# A minibinder sheet against a bacterial protein surface

The surface covered by the binder was a patch of β-strands with exposed hydrophobic side chains, bordered by aspartate-rich loops. It belonged to a bacterial gamma-butyrobetaine hydroxylase-like N-terminal domain-containing protein, and the binder was an 88-residue miniprotein. All structures and binding effects here were computed, and experiments might show something different.

Target sequence: MKCLMNNNEPKEFNLTDDGLILSFSKDRYLFPYRYLRLQCPCANCVEEMTGRNILNVDSVPDDIFIVDHLVIGNYAYQFLWSNADRCSTTGIYTYEMLKILAENDNAVRKL

Starting binder sequence: GPMFFRSEEGGNRYVVAAQRNWNDPSYVSLFLFRIEGGEVFAEAYNLSLRDDVEALFRERVREALPKLSERSVERAVREFREFLRSLQ

Four binder strands faced the target. The binder's A17, F33, I35 and V40 covered the patch formed by target V67, L70 and L80, while its R6 and R13 made salt bridges with target D68. Binder P2, F4, Q19 and F31 surrounded target F65. Each mutant was made from, and compared with, the current lead, meaning the best design so far.

## The strands facing the target

With R6Y and V15K in place, predicted binding was far weaker than for the starting design. R6, on strand 1, had formed a salt bridge with target D68 and a hydrogen bond to the V67 backbone, and V15, on strand 2, had rested against D68. The mutant could not be placed reliably on the target, and the effects of the two edits could not be separated.

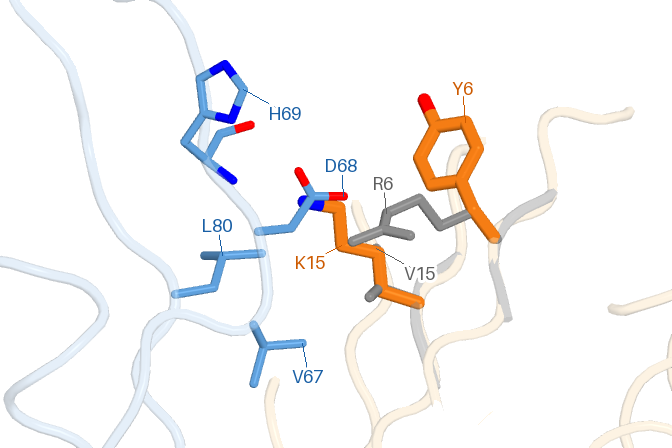
R6Y and V15K laid onto the earlier design's pose near target V67, D68, H69 and L80, with old side chains gray, new ones orange and target residues blue. Each close-up shows one of several predicted models, with close polar atoms joined by dashes; the text goes by what most predictions agree on, which may be fewer bonds.

The predicted verdict on A42V was that binding worsened. On strand 4, A42 had touched target T89 and made a backbone hydrogen bond to target R86. Valine lost that bond and only grazed T89, so its branched side chain may have shifted the strand. New contacts from binder Q19 and W22 did not compensate.

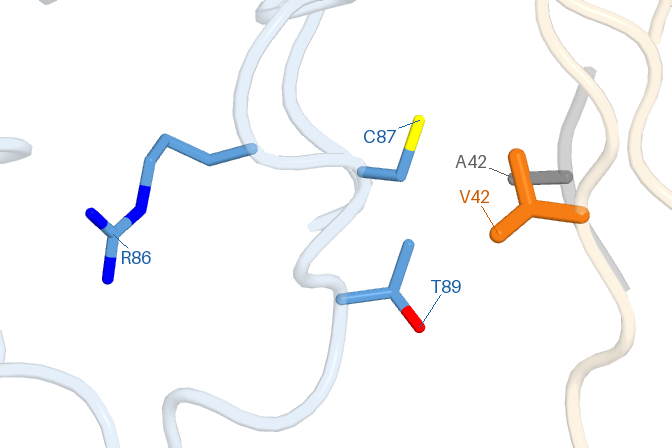
A42V beside target R86, C87 and T89.

The modelled interface for I35Q was far worse than that of the current lead. I35, on strand 3, had lain against target L70, and with glutamine no dependable binding arrangement emerged. A polar amide was probably a poor partner for leucine, whose side chain offers no hydrogen bonds.

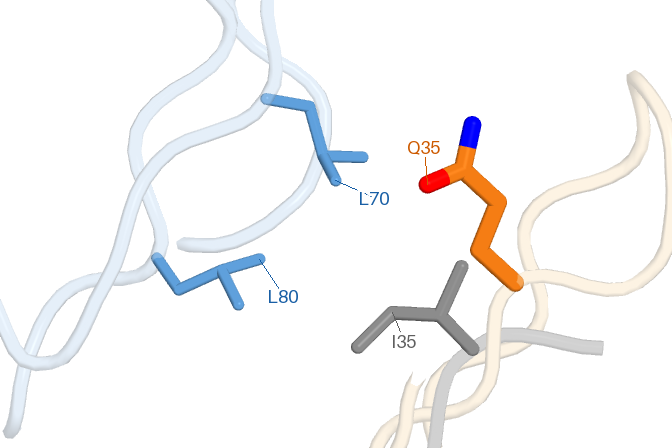
I35Q beside target L70 and L80.

Against the current lead, F4V was predicted to bind more strongly. The strand 1 phenylalanine had touched target F65 and V67, whereas valine touched only V67. Binder Q19 gained a hydrogen bond to the backbone of target D63, and binder F31 lost contact with F65. The smaller residue may have let the sheet settle differently, though the contacts did not clearly explain the gain. F4V was carried forward.

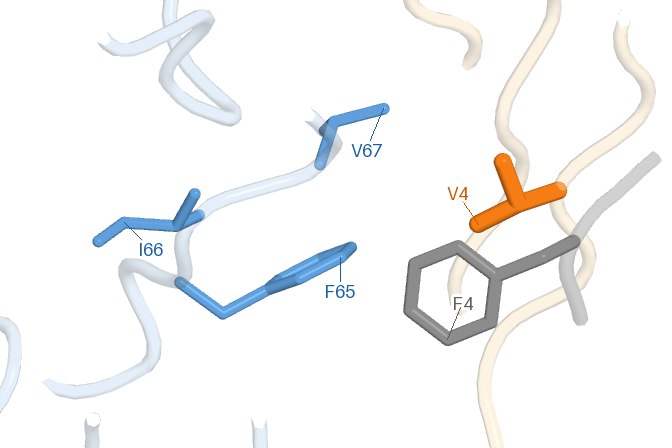
F4V beside target F65, I66 and V67.

With I35H in place, computed binding was far weaker than for the current lead. Histidine still reached target L70, but binder V4 moved from target V67 to F65, and binder R6 and W22 lost their packing on target D68 and D63, respectively. A flat, polar ring apparently could not reproduce the fit of isoleucine.

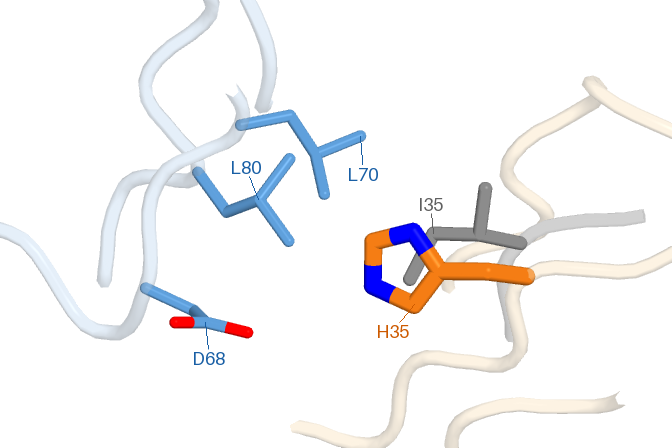
I35H beside target D68, L70 and L80.

For F33I, predicted binding worsened greatly. The strand 3 phenylalanine had spanned target V67 and L80, and the mutant had no well-defined position on the target. Isoleucine is also hydrophobic, so the site probably depended on the reach and broad face of the ring.

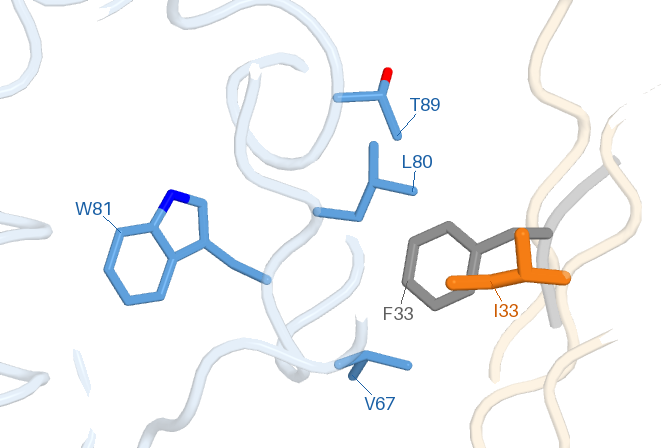
F33I beside target V67, L80, W81 and T89.

## Across the sheet and its margins

The interface with R6A was predicted to be about as good as the current lead's. Alanine gave up the salt bridge and packing with target D68 and made no lasting contact of its own. Binder R13 also lost its hydrogen bond to the target H69 backbone. Exposed salt bridges often contribute little because water competes for the charges, and R13 may have been partner enough for D68. The lead kept R6.

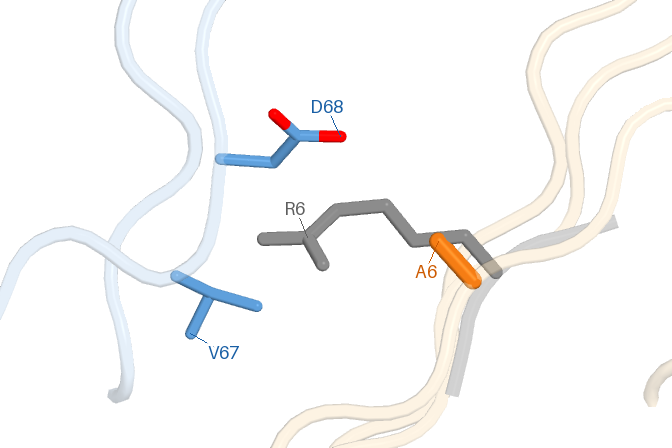
R6A beside target V67 and D68.

Compared with the current lead, A44M was equivalent in predicted binding and was not kept. Both side chains at this strand 4 position touched target A84. The longer methionine found no further partner, which suggested spare room but no pocket to fill.

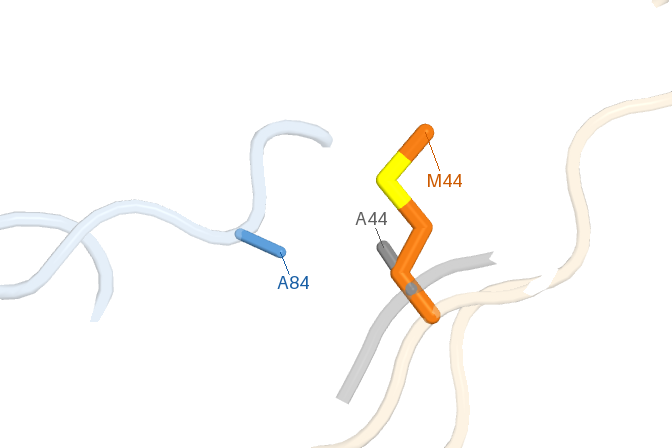
A44M beside target A84.

With I35Y in place, binding was expected to be far weaker than for the current lead. Tyrosine kept the contact with target L70, added L80 and hydrogen-bonded to D68. Elsewhere, however, binder V4, R6 and V40 lost their packing on target V67, D68 and T89, respectively. The large ring may have made its own contacts at the expense of the sheet's overall fit.

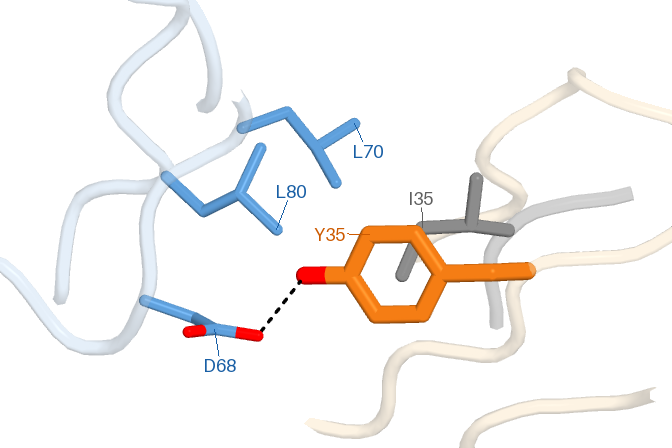
I35Y beside target D68, L70 and L80.

For W22Y, predicted binding held steady. Like tryptophan, tyrosine in this binder loop leaned on target D63, and it added a backbone hydrogen bond there, while binder V4 and F31 each lost some packing. Either aromatic residue seemed adequate, and the lead kept W22.

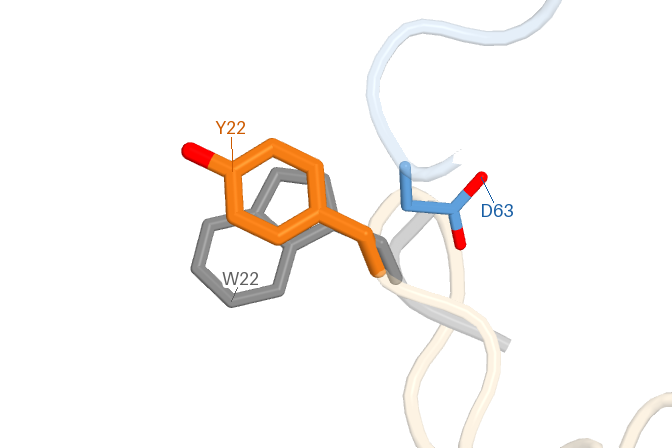
W22Y beside target D63.

The computed interface for V40M was far worse than that of the current lead. V40, on strand 4, had nestled against target L80 and T89, and the mutant gave no trustworthy complex. Methionine was probably too long for the space, and it also favors β-strands less than valine does.

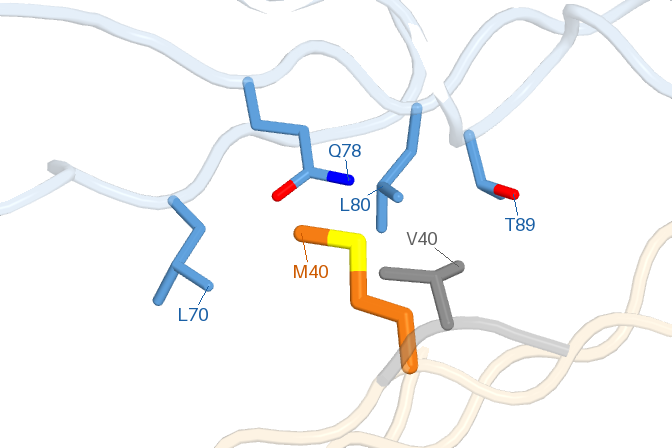
V40M beside target L70, Q78, L80 and T89.

## The target's loops and neighboring strands

Against the current lead, F31D was predicted to bind more strongly. On strand 3, phenylalanine had simply rested on target S82 and N83. Aspartate kept the S82 contact and hydrogen-bonded to the backbone of N83 and A84, while binder Q19 gained a hydrogen bond to S82. Loops often expose backbone NH groups, and a short carboxylate can accept bonds from adjacent ones, which likely explained the preference. F31D joined F4V in the lead.

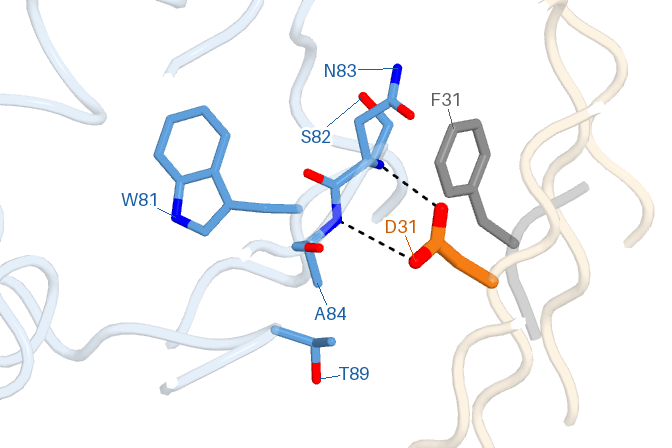
F31D beside target W81, S82, N83, A84 and T89.

With P2V and W22F in place, modelled binding was far weaker than for the current lead. Both loop positions kept their target partners: F65 for residue 2, and P61 and D62 for residue 22. Only the packing of binder V15 on target D68 disappeared. The contacts did not explain so large a drop, and neither edit was tested alone.

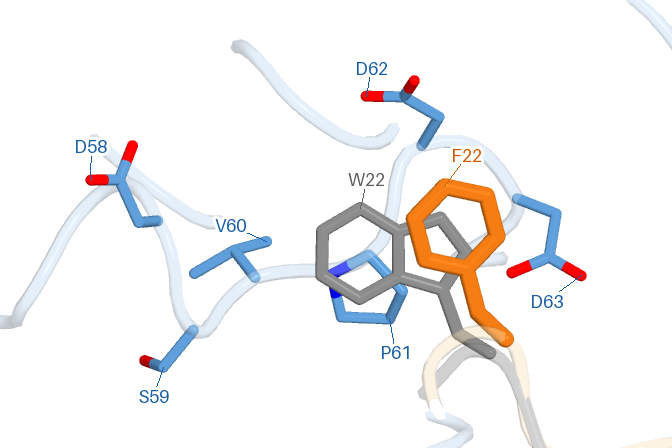
W22F beside target D58, S59, V60, P61, D62 and D63.

The predicted verdict on F33L was much worse binding. In the current lead, F33 touched target V67, L80 and T89, whereas the leucine mutant found no convincing placement. As with isoleucine, an aliphatic side chain seemed unable to cover the surface that the ring had covered.

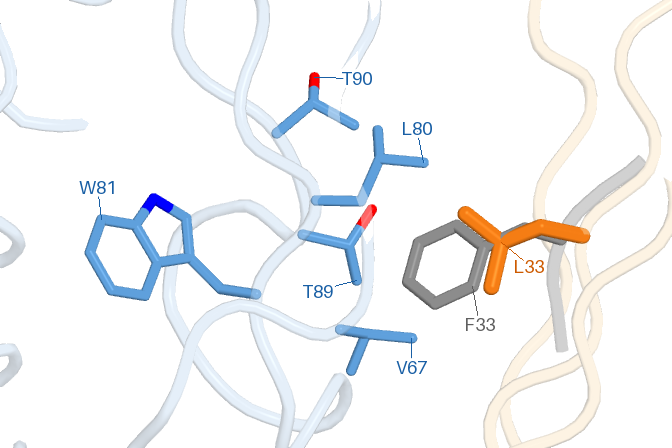
F33L beside target V67, L80, W81, T89 and T90.

The interface with Q19V was predicted to roughly match the current lead's. Glutamine, on strand 2, had hydrogen-bonded to target D63, S82 and N83 and lain against F65. Valine kept only the F65 contact. Those hydrogen bonds may have done little more than repay the cost of taking the amide out of water. The lead kept Q19.

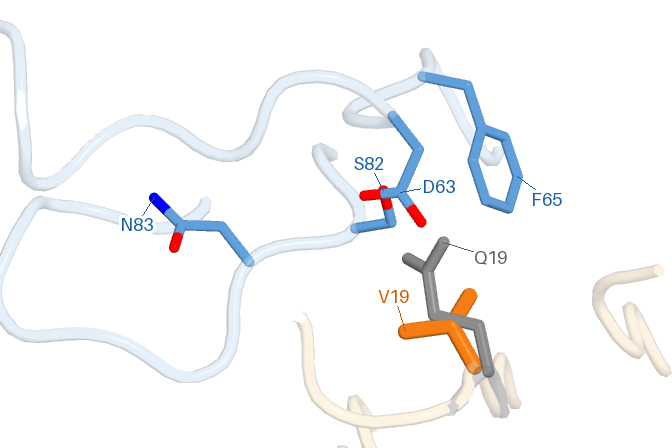
Q19V beside target D63, F65, S82 and N83.

Compared with the current lead, N23R with A42V gave stronger predicted binding. Loop residue N23 had made no persistent contact, whereas the longer arginine hydrogen-bonded to the backbone of target D58, in an acidic stretch that plausibly suited its charge. V42 touched target T89, as alanine had, and binder W22 lost contact with target D62. A42V alone had been unfavorable in the starting design, but the R86 hydrogen bond it lost there was already absent from this lead. Its effect may therefore have changed, so the gain could be assigned only to the pair. Both edits were carried forward.

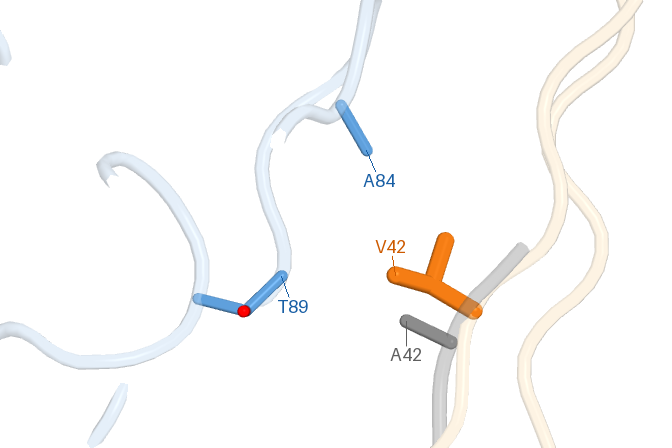
A42V beside target A84 and T89.

With R6H in place, predicted binding was about the same as for the current lead. Arginine's salt bridge with target D68 and its bond to the V67 backbone gave way to a hydrogen bond from histidine to D68. Like R6A, this suggested that the charge at position 6 was dispensable. The edit was not kept.

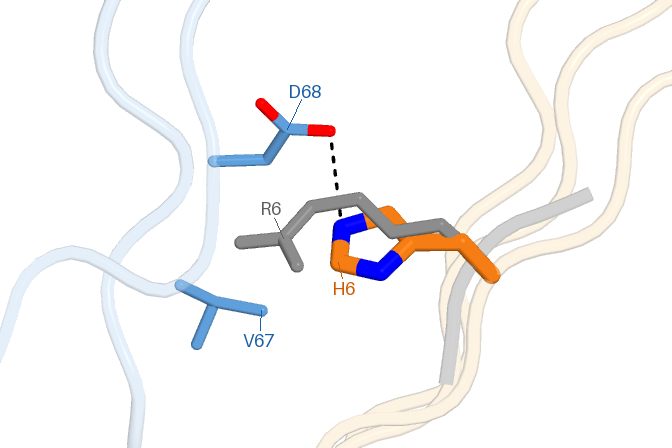
R6H beside target V67 and D68.

## The whole interface

The best design overall carried F4V, N23R, F31D and A42V. It was predicted to bind far better than the starting design, and its interface was modelled with confidence.

Final binder sequence: GPMVFRSEEGGNRYVVAAQRNWRDPSYVSLDLFRIEGGEVFVEAYNLSLRDDVEALFRERVREALPKLSERSVERAVREFREFLRSLQ

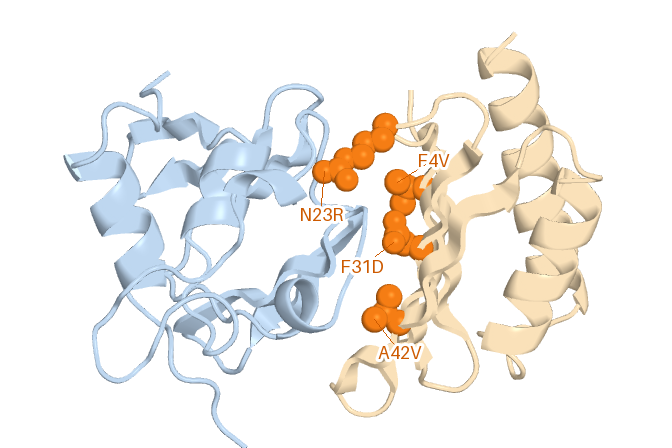
The final complex, with the target pale blue, the binder pale orange and side chains that differ from the start shown as orange spheres.

The predictions favored a closely fitted hydrophobic center: phenylalanine at binder position 33 over target V67 and L80, isoleucine at 35 against L70, and compact valine at 40 against L80. They strongly disfavored isoleucine or leucine at 33, polar or aromatic replacements at 35, and the longer methionine at 40.

Around that center, they favored valine over phenylalanine at binder position 4, aspartate at 31 facing the backbone of target N83 and A84, and arginine at 23 together with valine at 42. Binder positions 6, 19, 22 and 44 tolerated the single edits tried, although the pairs R6Y with V15K and P2V with W22F were ones to avoid. Overall, the predictions favored a binder that matched the shape of the target's hydrophobic strands and offered well-placed polar partners to the backbone beside them.